# Nanobody mutations at the surface of a head-tail connector protein

The target is a head-tail connector protein from Bacillota, or possibly one domain of it. The site is mostly helical, with a nonpolar patch bordered by charged and polar side chains. The binder is a 114-residue nanobody, numbered sequentially along its chain.

Target sequence: MIVSVEEMKKYLRVDFEDDDDLIEAFIGSAQRKIQDILRCDDMTEFENNNSVRVAIMFVVAFLYEHREEADHEELNLTLRAMLSNLRGVDF

Starting nanobody: QVQLVESGGGLVQAGGSLRLSCAASGSISSFDIMGWYRQAPGKQRELVAAILPYDLLFYADSVKGRFTLSRDNAKNTVYLQMNSLKPEDTAVYYCNVLAGGSYWGQGTQVTVSS

Modelled complex:
């Protein structure tokens, strides 16, 4: 994982363990969403990319607070803006 | 409903600094996204910086290390401190809030001369 559960808990300011499995699932969902946006099969090339790390953290935070929301339009709009430069490297 | 008022744009020489302000009216929560976009003539509007949930900060690579985004919750205002300005930073800067809808300011011109 590009972002660990412990790292994510620090950002969310969570100091208990009850949501660890949920946070892990959200990290996985965030990575898949970003892979779809970037049209990549493997996130290995982005392991040290700060924009990708921040995007993962943003999606996890969004899911953690809004996990019952049906419409993620605002999330997707922001993600595409954050990742726009990385989409331009595909040749 | 959210109304946004930007200020602080202007003309500055390369290497100079400007501070943009965006005062928001209406309800803004800690889960809303506030940020700055810019659009130069003939180019697409691009995200410059944003405050994301839990005060997570995003900066475009082109401005990282030079621009600082901050928020004053008491005034419901975000600030973009722009240092080491380059001619390439010349654009109309727009404040944006995503709060159950997308709200935009009218824009403020920043011009950086060489």
């Amino acid at each position: 994982m590009i972002v660990s559960v412990e790292e994510m808990k620090k950002y969310l300011r969570v100091d208990f363990e009850d949501d660890d499995d949920l946070i892990e699932a959200f990290i996985g969902s965030a990575q898949r969403k970003i892979q779809d946006i970037l049209r990549c099969d493997d996130m290995t090339e982005f392991e040290n990319n700060n924009s990708v790390r921040v995007a993962i953290m943003f999606v996890v935070a969004f899911l953690y607070e809004h996990r019952e929301e049906a419409d993620h339009e605002e999330l997707n709009l922001t993600l595409r803006a954050m990742l726009s430069n990385l989409r331009g490297v595909d040749f | 409903q959210v109304q946004l008022v930007e200020s602080g744009g202007g003309l500055v020489q390369a290497g100079g600094s400007l501070r943009l302000s965006c005062a928001a009216s209406g309800s803004i929560s800690s889960f809303d996204i506030m940020g700055w976009y810019r659009q130069a003539p003939g180019k697409q509007r691009e995200l410059v910086a944003a405050i994301l949930p839990y005060d997570l900060l995003f900066y475009a690579d082109s401005v990282k290390g030079r621009f600082t985004l901050s928020r004053d919750n008491a005034k419901n205002t975000v600030y973009l401190q722009m240092n080491s300005l380059k001619p390439e930073d010349t654009a109309v800067y727009y404040c944006n809030v995503l709060a159950g809808g997308s709200y935009w300011g009218q824009g403020t011109q920043v011009t950086v001369s060489s």

All structures and outcomes here come from computational prediction, not from an assay. Each mutant is built on and compared with the best design so far, called the working design.

At the start, the binder's CDR2 loop covers target Tyr11, Leu12, Val54, Phe58 and Met82. CDR1 reaches target Phe58 and Glu65, CDR3 meets target Glu74, and framework Leu47 rests on target Ala81 and Met82.

## The CDR2 face and its flanking loops

The first mutant changes tyrosine 54 to histidine and phenylalanine 58 to tryptophan in CDR2, and serine 102 to alanine in CDR3. Tyr54 lies against target Leu12 and Ala61 and hydrogen-bonds to Glu65. Binder Phe58 touches target Val54 and Met82, while Ser102 has no stable partner. The predicted effect on binding is favorable, and all three mutations are kept. In a shifted pose, His54 bonds to the backbone of target Tyr11 and touches Leu12 and Arg13, Trp58 rests on target Met82, and Ala102 meets target Glu74. No single mutation can be credited.

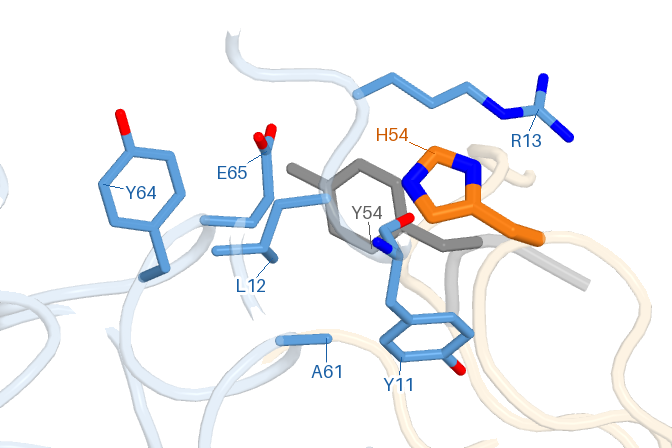
Tyrosine 54 to histidine near target Tyr11, Leu12, Arg13 and Glu65, with the old side chain gray, the new one orange and target residues blue. Only one of the repeated predictions is pictured each time, with dashes for its possible hydrogen bonds; the discussion ignores those that don't recur across predictions.

The next mutant combines leucine 52 to phenylalanine, glycine 100 to leucine and glycine 101 to glutamate. Leu52 packs against target Phe58 and Met82. Gly100 shares a backbone hydrogen bond with target Asp71, which Gly101 grazes. The modelled interface is far worse than that of the working design. No reliable pose emerges, so crowding by larger side chains and repulsion from target Asp71 are only possible explanations.

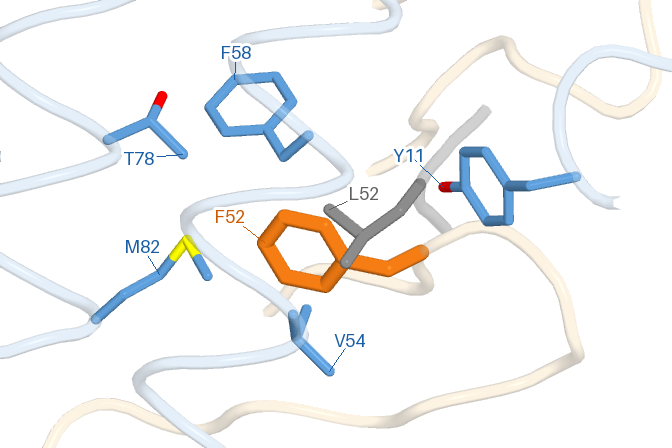
Leucine 52 to phenylalanine near target Val54, Phe58 and Met82.

Proline 53 to leucine alters a CDR2 residue that contacts target Phe58 and Ala61 and bonds through its backbone to Tyr11. The mutation is predicted to strengthen binding and is carried forward. Leu53 retains the bond and packs against target Tyr11 and Leu12, while binder His54 gains a hydrogen bond to target Arg13. Leucine's reach probably suits this nonpolar corner.

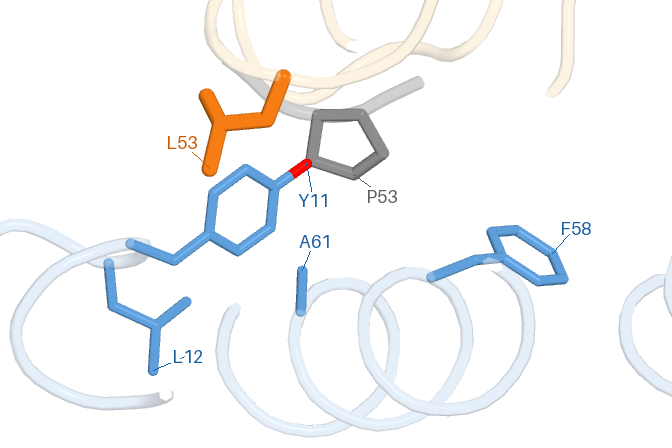
Proline 53 to leucine among target Tyr11, Leu12, Phe58 and Ala61.

Phenylalanine 31 to proline, in CDR1, is tested with histidine 54 to tyrosine and tryptophan 58 to phenylalanine. Phe31 leans on target Glu65, His54 bonds to target Tyr11 and Arg13, and Trp58 touches target Val54 and Met82. The computed effect is strongly unfavorable. The pose moves, Pro31 finds no lasting contact, and Tyr54 returns to target Glu65. Binder Leu53 also loses target Tyr11, so a weaker hold on that corner may contribute.

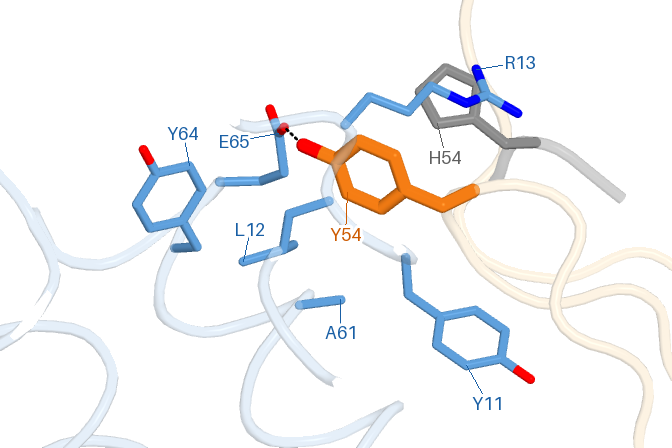
Histidine 54 to tyrosine near target Tyr11, Arg13 and Glu65, with the old binder laid onto the new pose.

## CDR3 and the nonpolar patch

Glycine 101 to lysine adds a side chain where CDR3 only brushes target Asp71. The modelled interface improves on that of the working design, and the lysine stays. Lys101 just reaches target Glu74 and forms no salt bridge, so the contacts do not explain the gain. A positive charge may simply suit this acidic edge.

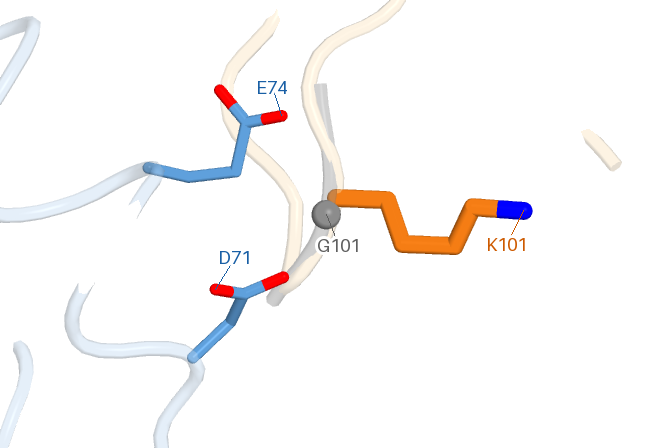
Glycine 101 to lysine near target Asp71 and Glu74.

Leucine 56 to arginine is paired with glycine 100 to tyrosine. Leu56, in CDR2, sits against target Tyr11, Val54 and Met57, while Gly100 skims target Phe62, His66, Asp71 and Glu74. The pair is predicted to weaken binding greatly. The mutant has no dependable pose. Either a charge in the nonpolar patch or a ring at a close backbone approach could be responsible.

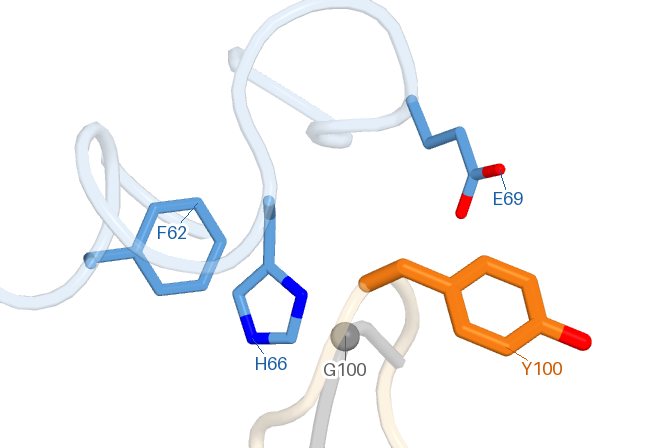
Glycine 100 to tyrosine near target Phe62, His66 and Glu69.

Histidine 54 to serine replaces the ring that packs on and bonds to target Tyr11 and Arg13. The predicted effect is unfavorable. Ser54 makes no consistent contact, and binder Leu53 loses its bond to target Tyr11. Serine is probably too short to reach histidine's partners.

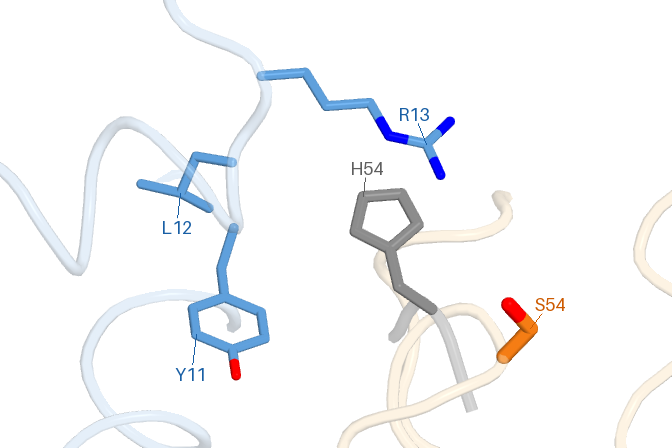
Histidine 54 to serine beside target Tyr11, Leu12 and Arg13.

Leucine 52 to serine changes a side chain lying on target Phe58 and Met82. The computed interface falls far below that of the working design. Ser52 keeps only target Phe58, the pose shifts, and binder Leu53 comes away from target Tyr11. A hydroxyl may sit poorly against this nonpolar surface.

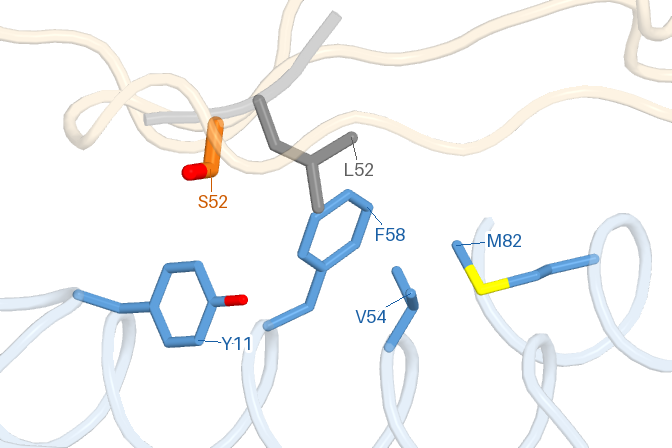
Leucine 52 to serine near target Tyr11, Phe58 and Met82.

Leucine 98 to methionine alters a CDR3 residue nestled among target Phe58, Phe62, Glu74 and Thr78. Binding is expected to weaken. Met98 holds only target Phe62 and Glu74, suggesting that branched leucine fills this space better than a flexible, unbranched chain.

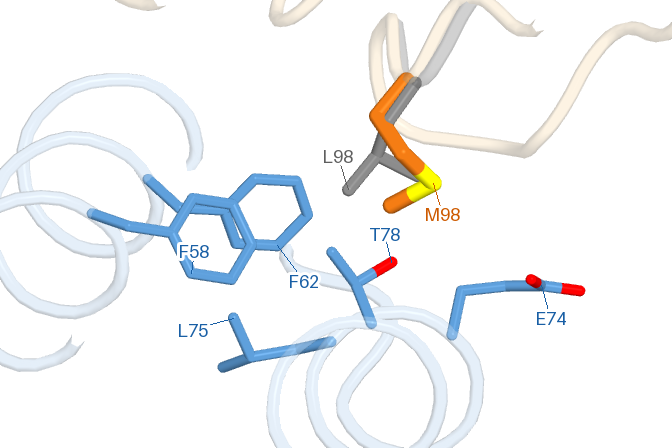
Leucine 98 to methionine among target Phe58, Phe62, Glu74 and Thr78.

Histidine 54 to phenylalanine accompanies alanine 102 to valine. His54 bonds to target Tyr11 and Arg13, whereas Ala102 has only slight contact with target Glu74. The predicted effect is strongly unfavorable. No trustworthy pose is found. Phenylalanine's ring cannot make histidine's hydrogen bonds, a plausible cause, although the valine may contribute.

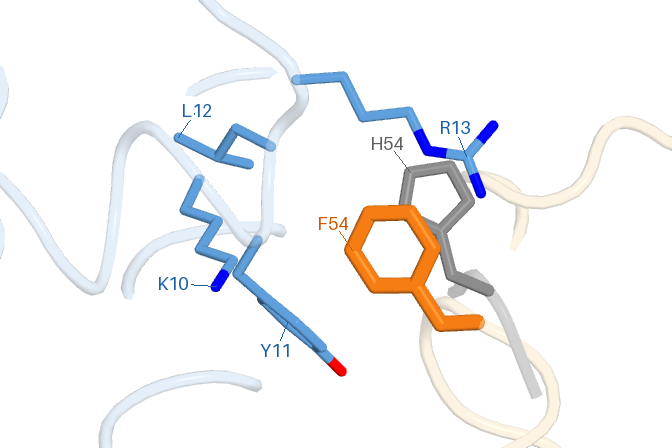
Histidine 54 to phenylalanine near target Tyr11, Leu12 and Arg13.

## CDR1 and CDR2 along the target's helices

Phenylalanine 31 to arginine is combined with leucine 52 to glycine. Phe31 touches target Ala61 and Glu65, and Leu52 touches target Phe58 and Met82. The modelled interface is better than that of the working design, and both mutations are adopted. Arg31 forms a salt bridge with target Glu65 and packs on Ala61 and Tyr64, while binder Ser29 and Asp32 gain hydrogen bonds to target Glu65 and His66, respectively. Gly52 only grazes target Tyr11 and Phe58, so bulk at 52 is dispensable in this combination. Charge pairing is a plausible source of the gain, but the two mutations are not separated.

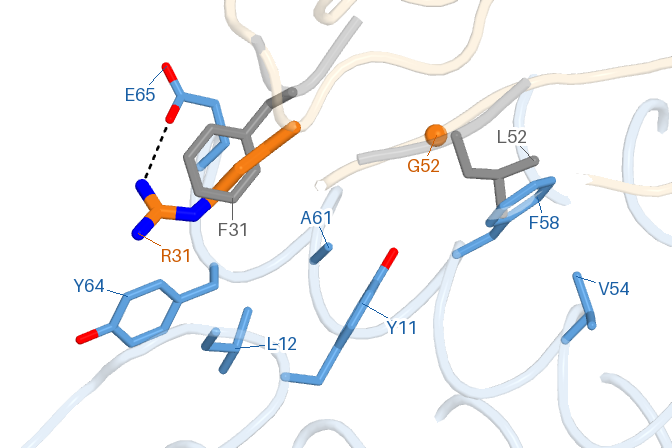
Phenylalanine 31 to arginine and leucine 52 to glycine, with target Tyr11, Phe58, Tyr64 and Glu65.

Leucine 57 to tyrosine comes with tryptophan 58 to phenylalanine. Leu57 scarcely meets target Val54, while Trp58 now hydrogen-bonds to target Ser51 and packs on it and Met82. Binding is predicted to weaken sharply. Tyr57 remains peripheral, and binder Phe58 keeps only target Met82. Losing the indole's size and hydrogen-bond donor may matter, though the tyrosine cannot be excluded.

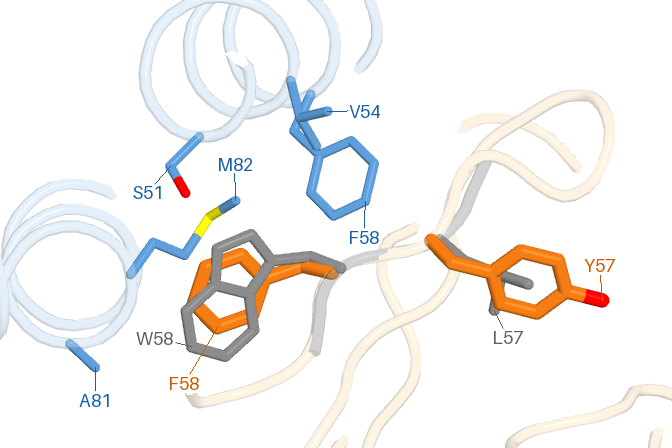
Tryptophan 58 to phenylalanine and leucine 57 to tyrosine near target Ser51, Val54 and Met82.

Leucine 53 to isoleucine moves the branch point of a side chain touching target Tyr11, Leu12 and Ala61. The computed effect is strongly unfavorable. Ile53 keeps the first two contacts and the backbone bond but loses target Ala61, and binder Arg31 slips off target Ala61 and Tyr64. Branching next to the backbone may disturb the fit, although these changes seem small for so large a drop.

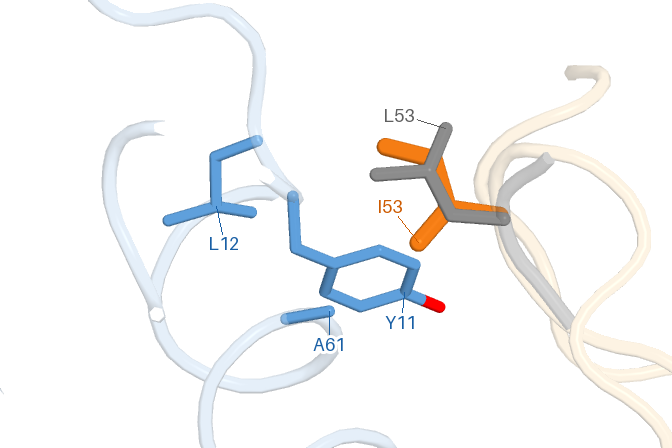
Leucine 53 to isoleucine beside target Tyr11, Leu12 and Ala61.

Isoleucine 33 to methionine lengthens a CDR1 side chain resting on target Phe58. The modelled interface is worse than that of the working design. Met33 additionally reaches target Thr78 and Met82, but binder Trp58 loses target Ser51 and binder Arg31 loses target Ala61. The added contacts may come at the expense of the fit elsewhere.

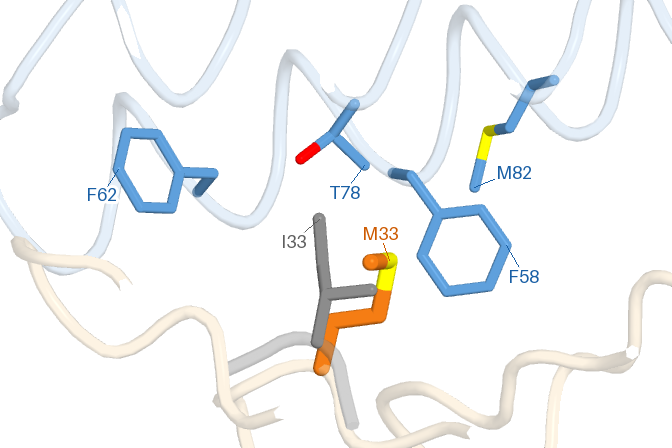
Isoleucine 33 to methionine near target Phe58, Thr78 and Met82.

Alanine 50 to glycine and leucine 56 to valine shorten two CDR2 residues. Ala50 touches target Phe58, and Leu56 spans target Tyr11, Val54, Met57 and Phe58. Together they are predicted to weaken binding. Gly50 hardly contacts target Phe58 and Val56 misses target Met57, which probably leaves the nonpolar patch underfilled.

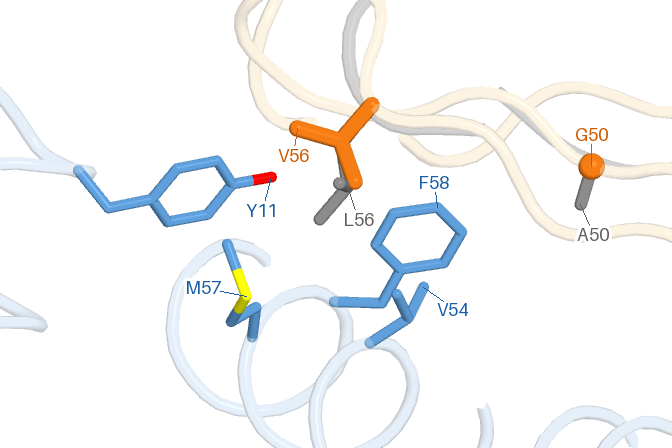
Leucine 56 to valine and alanine 50 to glycine near target Val54, Met57 and Phe58.

Arginine 31 to aspartate reverses the charge of a residue that pairs with target Glu65 and packs on Ala61 and Tyr64. The predicted effect is strongly unfavorable. Asp31 lies close to the like-charged target Glu65, and binder Ser29 loses its bond to that residue. Repulsion in place of a salt bridge is the likely reason.

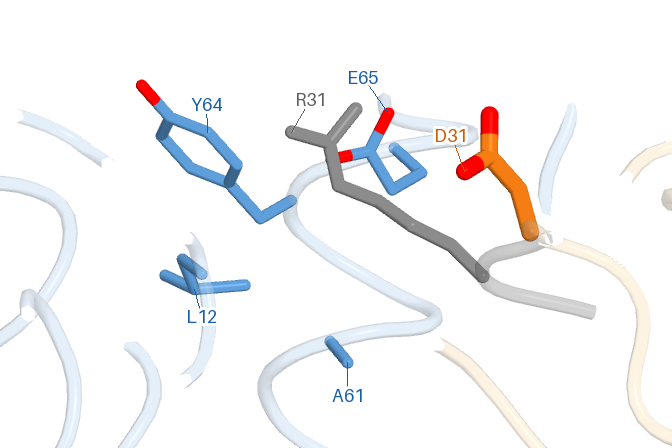
Arginine 31 to aspartate near target Ala61, Tyr64 and Glu65.

Isoleucine 51 to arginine is tested with leucine 56 to isoleucine and leucine 98 to methionine. Ile51 brushes target Phe58, Leu56 covers target Tyr11, Val54, Met57 and Phe58, and Leu98 touches target Phe62, Glu74 and Leu75. The computed interface is far worse than that of the working design. Arg51 and Ile56 keep their predecessors' contacts, but Met98 loses target Leu75 and binder His54 loses its bond to the target's Tyr11 backbone. Met98 was unfavorable alone, though the other mutations may share responsibility.

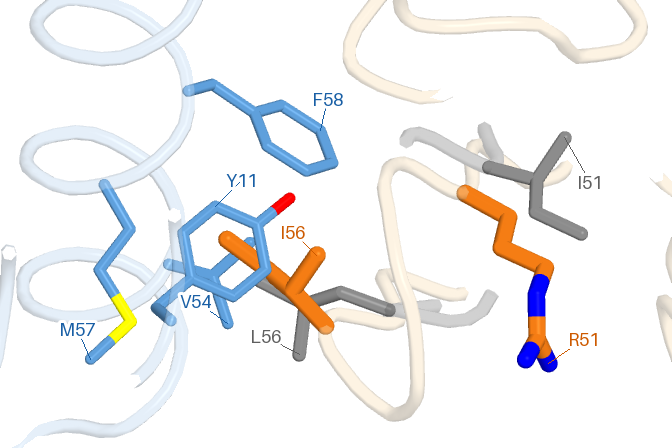
Leucine 56 to isoleucine and isoleucine 51 to arginine near target Tyr11, Val54, Met57 and Phe58.

## The assembled interface

The best design carries Arg31, Gly52, Leu53, His54, Trp58, Lys101 and Ala102. Its interface is modelled with confidence and is predicted to be far better than the starting one.

Final nanobody: QVQLVESGGGLVQAGGSLRLSCAASGSISSRDIMGWYRQAPGKQRELVAAIGLHDLLWYADSVKGRFTLSRDNAKNTVYLQMNSLKPEDTAVYYCNVLAGKAYWGQGTQVTVSS

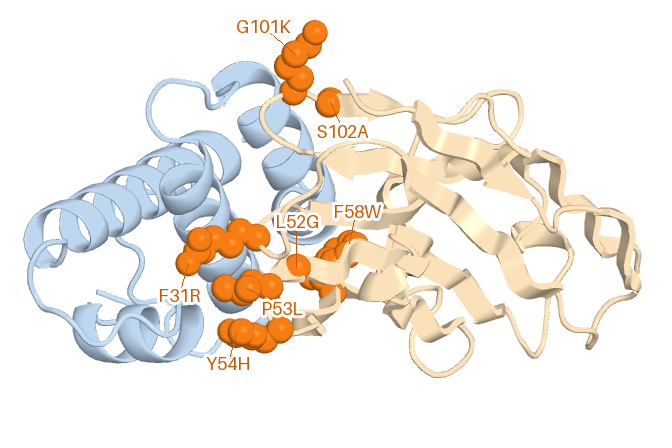
The final complex, with the target pale blue, the binder pale orange and side chains that differ from the start as orange spheres.

The predictions favor a closely fitted nonpolar center. Binder Leu53 packs on target Tyr11, Leu12 and Ala61, binder Leu56 on target Val54 and Met57, binder Ile33 and Ala50 on target Phe58, and binder Leu98 on target Phe62 and Leu75. Shape matters, since isoleucine at 53 and methionine at 33 or 98 each fare worse alone.

At the rim, they favor specific polar partners: histidine at binder position 54 for target Arg13 and the Tyr11 backbone, arginine at 31 for target Glu65, and lysine at 101 near target Glu74. Tryptophan at 58, for target Ser51 and Met82, and glycine at 52 belong to the favored design but are supported only in combination.

The predictions argue against a negative charge at binder position 31 and serine at 52 or 54. Less certainly, since these were never tested alone, they argue against bulk at Gly100, whose backbone bonds to target His66 and Asp71, and against a charged or shortened side chain at 56.